# Side-chain requirements of a nanobody interface on CutA

An exposed tryptophan on a β-strand marks one side of the site. Around it lie a neighboring strand tyrosine, several charged and polar strand residues, a loop rich in aromatic and acidic character, and two helices that supply acidic and backbone contacts. The target is the divalent-cation tolerance protein CutA from Gammaproteobacteria, and the binder is a nanobody (VHH).

Target sequence: MYQIVLCTCPSNEVANEIAEALVKQSIAACVNIISNVSSVYLWQGNIEKNVEVQLIIKSKAAIFKQLADTITQLHPYDVPEIIALDISKGNQDYLTWLDESIHTHD

Starting binder sequence: QVQLQESGGGLVEAGGSLRLSCLGSGLTVGSISMGWFRQAPGKEREFVASIKKGTGYTNYADSVKGRFTISRDNAKNTVYLQMSSLKPEDTAVYYCAGLGPGPPSVWGQGTQVTVSS

Computed backbone of the complex, before any changes:
């Protein structure tokens, strides 16, 4: 099962470090880095807003545990946002490339 | 009862230094990861630096790397931000926050840093 994994980072430095680590270790085929994302949430009844960076990570379900562990080790938050979405369909040649880019054992 | 109180802000000339402090009450600053953020006029609040619980591993925004240092003194229940080589672009309200589960929380009141040219 091919997956897109979403991870929100506090800065470009963190995002680049994570993206490079995942690709160098063949845990992700490609990572998109989207800067200047505005994160809006509630804390104690107050709207909080921060500028963050969004990672879109192309990977496989079979390696998700290793992917999540690697992100958690590098990420400044105790429990970072790591959410997987299954890829239901894709360009066949692209998915073949994705599969060949990731090193898994069963 | 859980609070963070920032202090140490002020007016400083470009190239100068300041040390910000973040005192924890009702939480142990060593038990969660801690961060500094800042908000300049007309801009959204942005990440500056963090220090991870346990290991003490640090991260910095590119704009402050090499000039700012985050540290933690568990005995004083305090997190510090040592700022040097300050620039007018560093002018902002600086906030301390907890980096536990979910987005940053336990926000302090903030301390103003103004860097004059």
């Amino acid at each position: 099962m091919y997956q897109i994994v979403l991870c929100t980072c506090p800065s470009n430095e963190v995002a680049n470090e994570i993206a490079e680590a995942l690709v160098k270790q063949s845990i992700a085929a490609c990572v998109n880095i989207i800067s200047n994302v505005s994160s809006v949430y509630l804390w104690q009844g107050n709207i909080e807003k921060n500028v963050e960076v969004q990672l879109i990570i192309k990977s496989k379900a079979a390696i998700f545990k290793q992917l999540a562990d690697t992100i958690t080790q590098l990420h400044p938050y105790d429990v970072p946002e790591i959410i997987a979405l299954d890829i239901s369909k894709g360009n066949q040649d692209y998915l073949t490339w994705l599969d060949e880019s990731i090193h898994t054992h069963d | 009862q859980v609070q963070l109180q920032e202090s140490g802000g002020g007016l400083v000339e470009a190239g100068g230094s300041l040390r910000l402090s973040c005192l924890g009450s009702g939480l142990t600053v060593g038990s969660i990861s801690m961060g500094w953020f800042r908000q300049a006029p007309g801009k959204e609040r942005e990440f500056v630096a963090s220090i991870k619980k346990g290991t003490g591993y640090t991260n910095y925004a590119d704009s402050v790397k090499g000039r700012f240092t985050i540290s933690r003194d568990n005995a004083k229940n305090t997190v510090y931000l040592q700022m040097s080589s300050l620039k007018p672009e560093d002018t902002a309200v600086y906030y301390c926050a907890g980096l536990g589960p979910g987005p940053p929380s336990v926000w302090g009141q903030g301390t103003q840093v103004t860097v004059s040219s």

Residues are numbered sequentially along each chain. Structures and the direction of every binding change were computed, and none was confirmed by measurement.

In the starting model, the binder's CDR3 lay across target residues Y41, W43 and the Y77–V79 loop. CDR1 reached D78, and CDR2 ran along the helices at V14, E17 and T72–Q73. The framework residues E44, R45 and W107 met the strands, where R45 formed a salt bridge with E48. Each swap below was made on the running best, which at the outset was the starting design.

## S105D

S105 sits late in CDR3, and this swap exchanged its small neutral side chain for an acidic one. In silico, S105D should lower affinity for the target. The serine had packed on target W43, whereas the aspartate scarcely met it. E44 gained a salt bridge with target K49, but that evidently did not compensate. A charged group probably suits the face of an aromatic ring poorly. The starting design remained the running best.

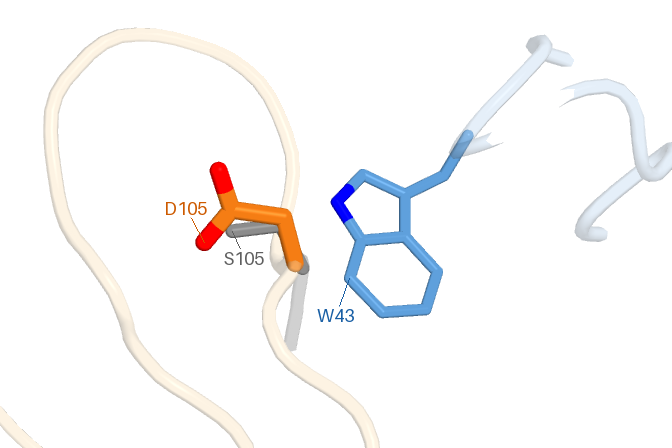
Close-up of S105D, with the old side chain in gray, the new one in orange and the target's W43 in blue. Only one of the repeated predictions is pictured each time, with dashes for its possible hydrogen bonds; the text counts only contacts that most of the models share.

## K52R

K52 is in CDR2, and the swap to arginine kept its positive charge while changing the head group. After K52R, the binder likely binds about as before. The lysine side chain had hydrogen-bonded to the backbone of target T72, Q73 and H75, and the arginine kept the first two of these bonds. The shared charge and polarity may explain the similar prediction. The design was not carried forward.

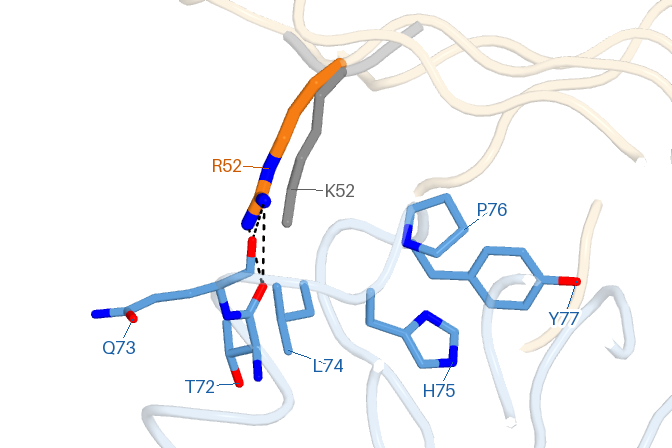
Close-up of K52R beside target residues T72 to Y77.

## P103F

P103 lies in the second half of CDR3, and here a compact ring gave way to a larger aromatic one. Once the P103F variant is adopted, the binder is predicted to bind the target about as before. The proline had packed on target Y41; the phenylalanine packed on both Y41 and W43. Meanwhile, W107 lost its own packing on W43. The new aromatic contact may simply have replaced an old one. The starting design stayed in place.

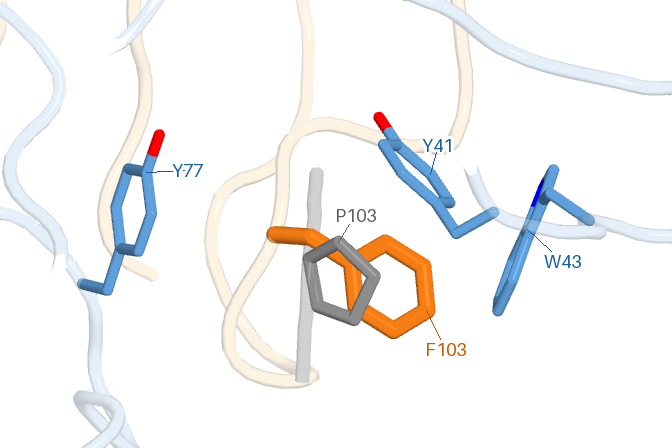
Close-up of P103F with target residues Y41, W43 and Y77.

## L99F

L99 opens the part of CDR3 that faces the target loop, and the swap put an aromatic ring in place of its branched aliphatic chain. Taken on its own, L99F appears to disfavor binding strongly, by prediction. The leucine had packed on target Y77, and its backbone had paired with that of D78. The phenylalanine could not be placed with confidence, so its contacts are unknown. The larger, flat ring may not fit the space leucine used. The running best was unchanged.

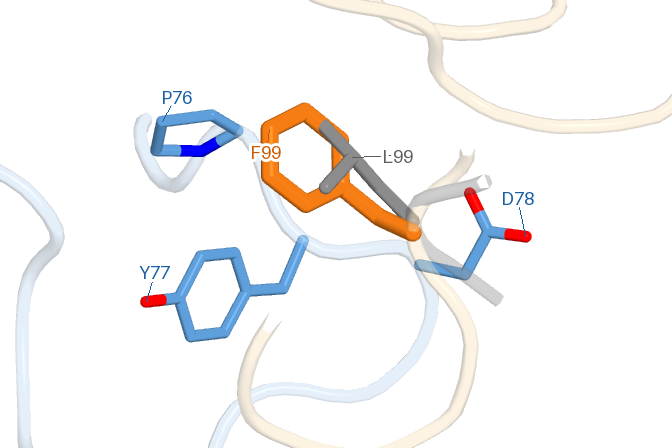
Close-up of L99F with target residues P76, Y77 and D78.

## N59S

N59 is at the end of CDR2, near the target's first helix, and the swap shortened the side chain while keeping it polar. Introducing N59S is predicted to leave binding to the target roughly intact. The asparagine had packed on V14 and P76, while the serine only grazed V14. Losing that packing carried little predicted cost, perhaps because a polar group remained. The starting design was kept.

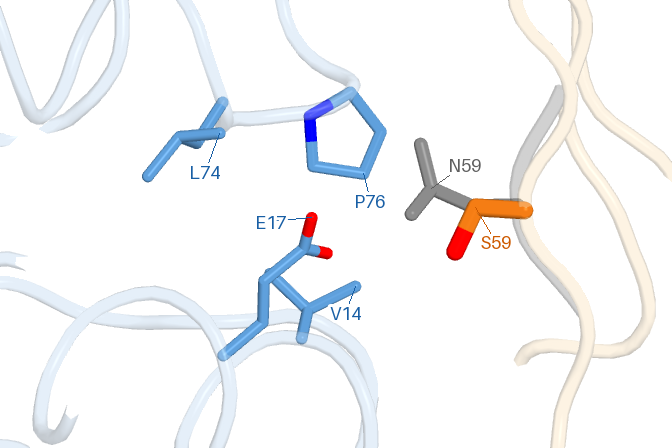
Close-up of N59S with target residues V14, E17, L74 and P76.

## Y57R

Y57 is a CDR2 residue facing the target's first helix, and the swap replaced a neutral aromatic side chain with a long, positively charged one. Scored Y57R. Predicted verdict: gain. The tyrosine had made a hydrogen bond to target E17, and the arginine made a salt bridge with the same residue. Pairing opposite charges is the likely reason. The backbone bond from Y60 to E13 and the packing of K65 on E13 both disappeared, yet the prediction still improved. Y57R was carried forward and became the running best.

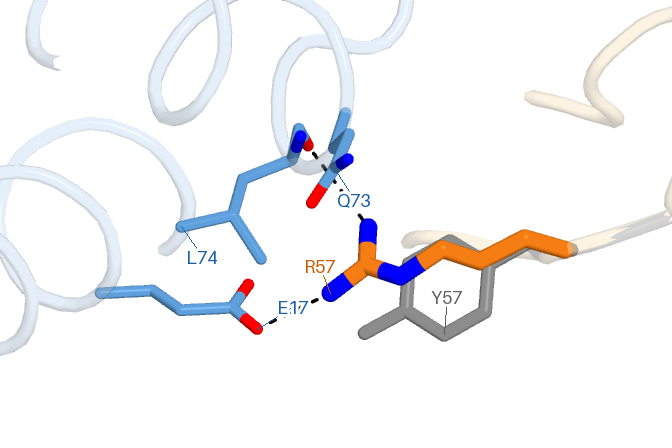
Close-up of Y57R with target residues E17, Q73 and L74.

## P103W

P103 was tested again, this time with tryptophan, the largest aromatic side chain. In silico, P103W should lower affinity for the target. The tryptophan still packed on Y41, as proline had, and G102 gained a backbone pairing with V79. S105, however, lost its packing on W43 while forming a backbone hydrogen bond there. Since phenylalanine had been roughly neutral here, the extra bulk of tryptophan may be the problem. The Y57R design remained the running best.

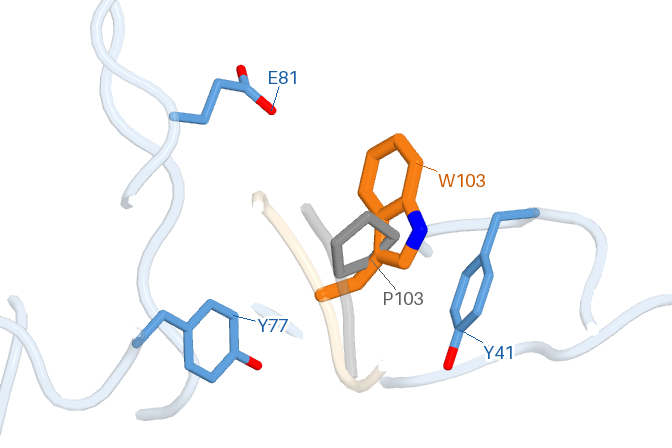
Close-up of P103W with target residues Y41, Y77 and E81.

## I32T

I32 is in CDR1, and the swap replaced a hydrophobic side chain with a smaller one bearing a hydroxyl. After I32T, the binder likely binds much as before. Both the isoleucine and the threonine made only slight contact with target D78. Y60 regained its backbone hydrogen bond to E13, with no clear predicted benefit. A side chain this marginal to the interface probably has little influence on it. The swap was not kept.

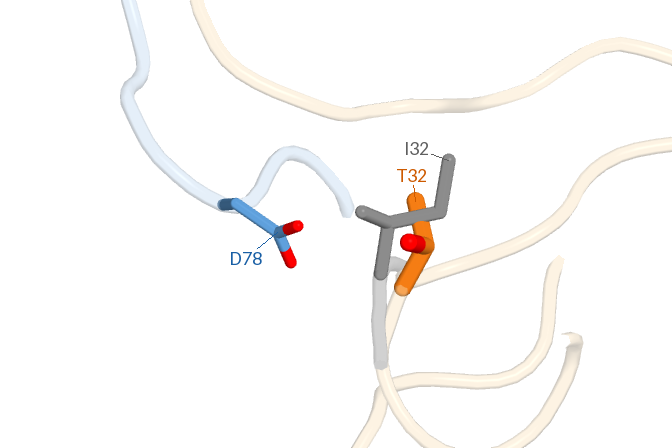
Close-up of I32T with target residue D78.

## L99Q

L99 was tested with glutamine, which is similar in length but polar. Once the L99Q variant is adopted, the binder is predicted to bind the target far more loosely. The leucine had packed on P76 and Y77 and paired through its backbone with D78. The glutamine packed on Y77 and D78, but the backbone pairing was gone. W107 also lost its hydrogen bond to Y41 and its packing on E48. A polar side chain is probably a poor substitute for a greasy one against Y77. The running best did not change.

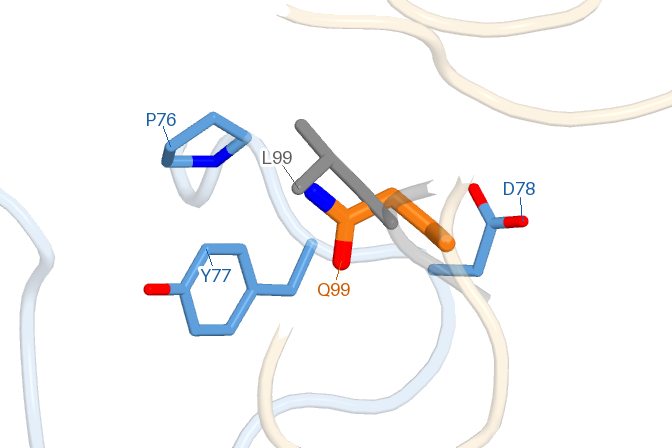
Close-up of L99Q with target residues P76, Y77 and D78.

## N59G

N59 was tested with glycine, which removes the side chain altogether. Taken on its own, N59G appears to disfavor binding, by prediction. The asparagine's packing on V14 and P76 vanished, and the glycine held no steady contact with the target. Serine, which also lost most of this packing, had been about neutral on the earlier background. The absence of any polar side chain may therefore matter more than the lost packing. Y57R alone was still carried.

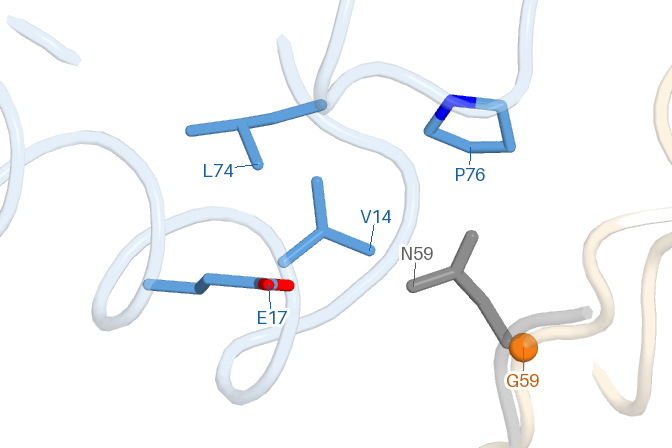
Close-up of N59G with target residues V14, E17, L74 and P76.

## G100Y

G100 follows L99 in CDR3, and the swap put a large aromatic side chain where there had been none. Introducing G100Y is predicted to lower binding to the target. The glycine had only brushed Y77, D78 and V79; the tyrosine packed on D78. P101 gained a backbone pairing with V79, while W107 lost its packing on W43. Added bulk in this part of the loop may have disturbed contacts elsewhere. The running best was retained.

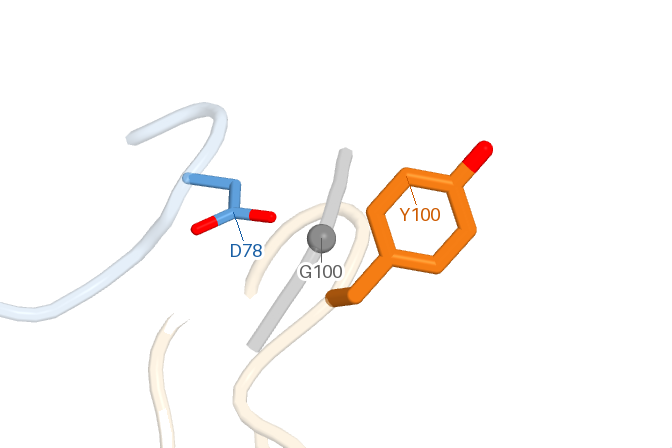
Close-up of G100Y with target residue D78.

## P101A

P101 is near the middle of CDR3, and the swap replaced its rigid ring with a single methyl group. Scored P101A. Predicted verdict: gain. The proline had packed on target V79, and the alanine hardly reached it. The contacts therefore do not account for the improvement, although relief from proline's rigidity is one possible reason. P101A was carried forward, making the running best Y57R + P101A.

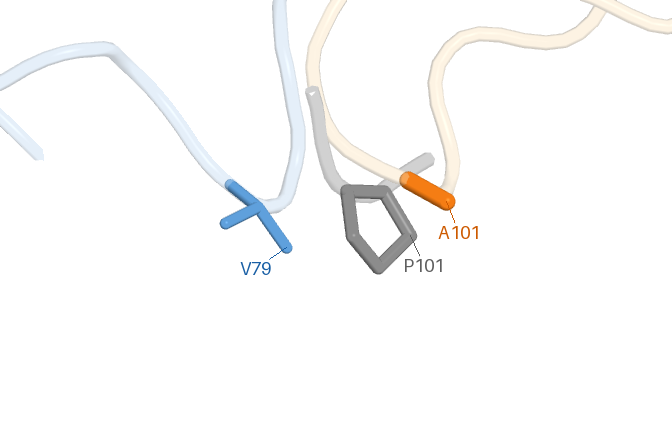
Close-up of P101A with target residue V79.

## L99M

L99 was tested with methionine, a hydrophobic side chain that is longer and unbranched. In silico, L99M should lower affinity for the target markedly. The methionine kept leucine's packing on Y77 and its backbone pairing with D78, and it added packing on P76. G102 also gained a backbone pairing with V79. These contacts do not explain the large predicted loss; a mismatch in side-chain shape is only a possibility. The running best stood.

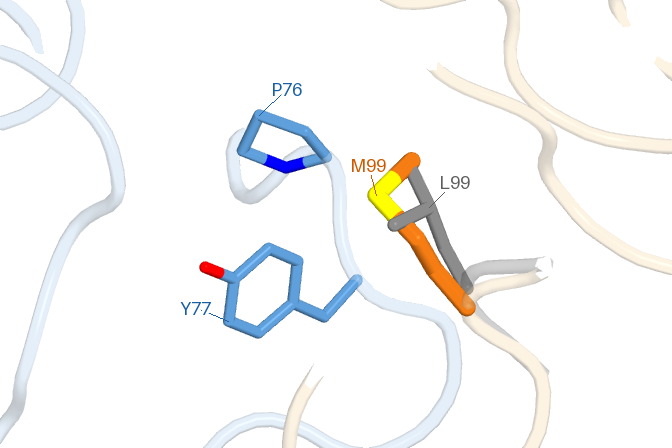
Close-up of L99M with target residues P76 and Y77.

## G100Y on the Y57R + P101A background

The glycine-to-tyrosine swap at G100 was repeated now that A101 was its neighbor. After G100Y, the binder is again predicted to have a looser hold on the target. The tyrosine packed on D78 and V79, and its backbone paired with both. On the framework side, E44 lost its hydrogen bond to S38, and R45 lost its bonds to N50 and V51. As on the earlier background, added bulk here seems to cost more than its new contacts return. The swap was dropped.

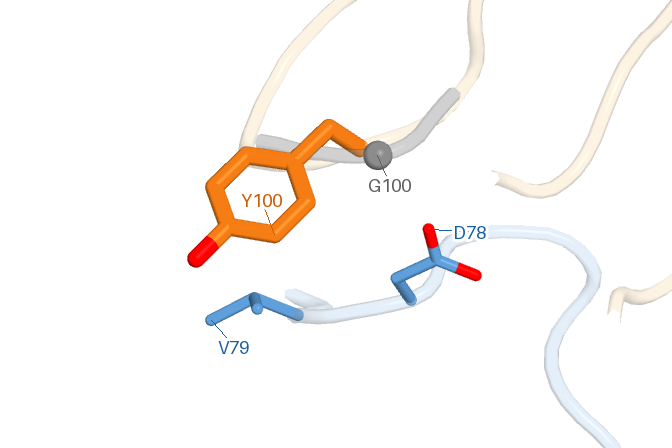
Close-up of G100Y with target residues D78 and V79.

## S33A

S33 is in CDR1, and the swap removed its hydroxyl while barely changing its size. Once the S33A variant is adopted, the binder is predicted to bind the target far more loosely. The serine had hydrogen-bonded to target D78 through both its backbone and its side chain, and the alanine kept only the backbone bond. K65 regained its salt bridge with E13, without rescuing the prediction. Losing a polar partner for an acidic residue is the likely reason. S33 was retained.

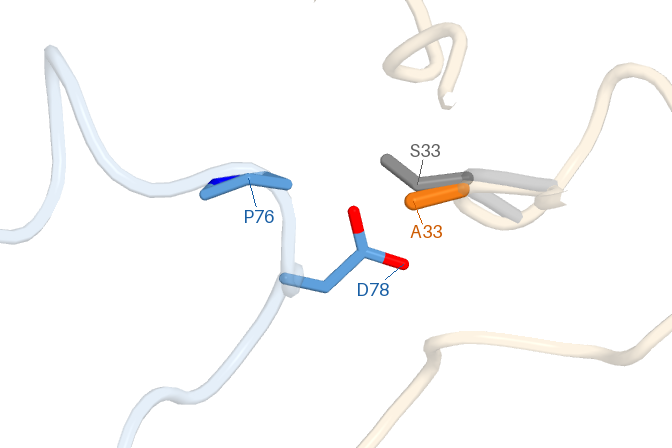
Close-up of S33A with target residues P76 and D78.

## S105M

S105 was tested with methionine, which is larger and hydrophobic. Taken on its own, S105M appears to disfavor binding, by prediction. Like the serine, the methionine packed on W43, and G100 gained backbone pairings with D78 and V79. The contacts offer no clear cause. Because aspartate had also fared worse, the position may favor a side chain that is both small and uncharged. The running best was unchanged.

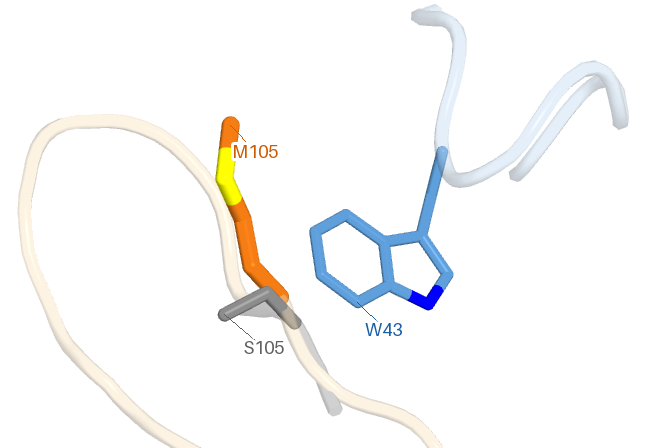
Close-up of S105M with target residue W43.

## A101F

A101, itself the product of an earlier swap, was replaced with a large aromatic side chain. Introducing A101F is predicted to leave binding to the target about intact. The alanine had made slight contact with V79, and the phenylalanine found no steady contact at all. W107 lost its hydrogen bond to Y41. The new ring probably contributes little because it does not settle against the target. A101 was kept.

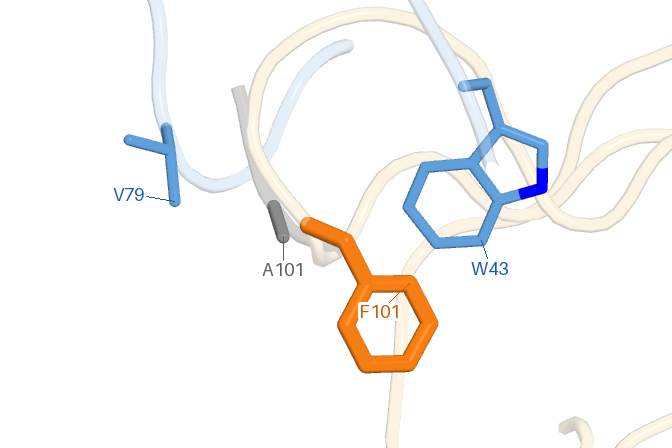
Close-up of A101F with target residues W43 and V79.

## L99I

L99 was tested with isoleucine, which has the same atoms as leucine but branches closer to the backbone. Scored L99I. Predicted verdict: a large loss. The isoleucine kept the packing on Y77 and the backbone pairing with D78, while three CDR3 neighbors gained contacts with V79. R57 lost its hydrogen bond to the backbone of L74. The direct contacts do not explain the size of the drop, though the altered branching may matter. Leucine was retained.

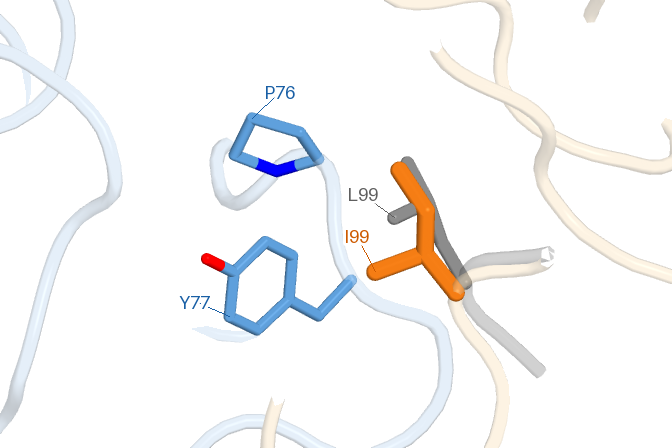
Close-up of L99I with target residues P76 and Y77.

## N59M

N59 was tested with methionine, which is longer and hydrophobic. In silico, N59M should lower affinity for the target by a wide margin. The methionine packed on V14 and P76 just as asparagine had, and K53 and K65 gained salt bridges with D78 and E13. Added contacts thus accompanied a much poorer prediction. Loss of the polar group is a plausible reason, consistent with serine being tolerated and glycine not. The running best remained Y57R + P101A.

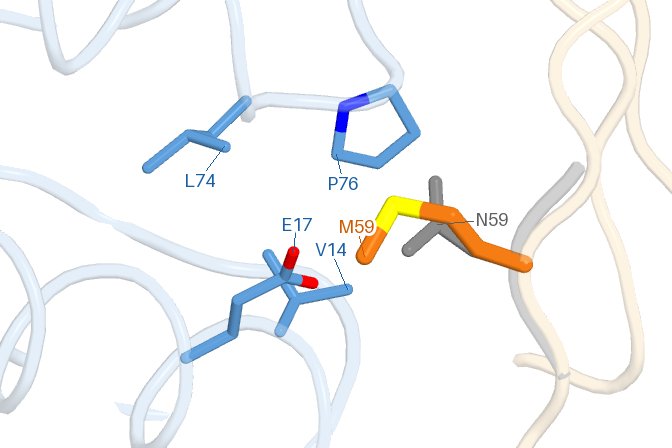
Close-up of N59M with target residues V14, E17, L74 and P76.

## The final design

The overall best was Y57R + P101A, predicted to bind far better than the starting design. Its modelled interface was confident. R57 held a salt bridge with E17, hydrogen-bonded to the backbone of L74 and packed on that residue, while A101 made no steady contact.

Final binder sequence: QVQLQESGGGLVEAGGSLRLSCLGSGLTVGSISMGWFRQAPGKEREFVASIKKGTGRTNYADSVKGRFTISRDNAKNTVYLQMSSLKPEDTAVYYCAGLGAGPPSVWGQGTQVTVSS

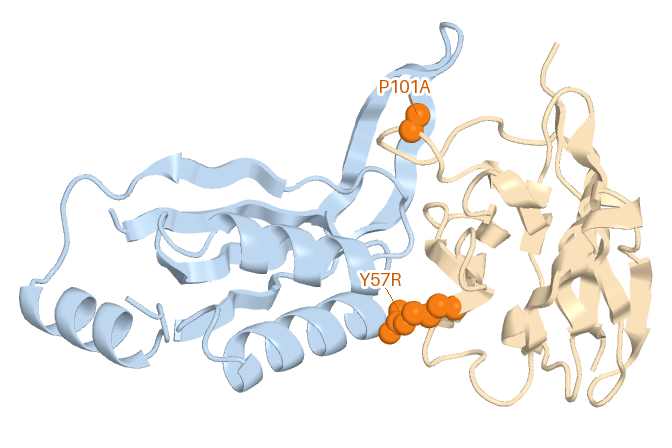
The whole final complex, with the target in pale blue, the binder in pale orange and the side chains changed by Y57R + P101A as orange spheres.

## What this target wants from a binder

The predictions favor leucine at position 99, against target Y77 and D78. Phenylalanine, glutamine, methionine and isoleucine all fared far worse, even where the visible contacts survived. Next to it, G100 is best left without a side chain, since tyrosine was unfavorable on two backgrounds. Position 101 favors alanine over proline; phenylalanine was no better than alanine.

Opposite W43, position 105 favors a small, uncharged residue such as serine. Position 103, against Y41, accepts proline or phenylalanine, but tryptophan appears too large.

Polar and charged partners matter on the other loops. S33 should keep its hydroxyl for D78. Position 57 favors a positive charge facing E17, and position 52 accepts either lysine or arginine beside the T72–Q73 backbone. Position 59 favors a modest polar side chain: asparagine or serine, not glycine or methionine. Position 32 appears permissive, at least toward threonine.

The framework contacts of E44, R45 and W107 with the strands persisted in the final model, but those residues were never varied, so their individual worth is untested. Contacts with E13 came and went without tracking the predicted outcome. More broadly, a longer list of contacts did not reliably mean a better design: G100Y, L99M and N59M all gained some and were still predicted to bind less well.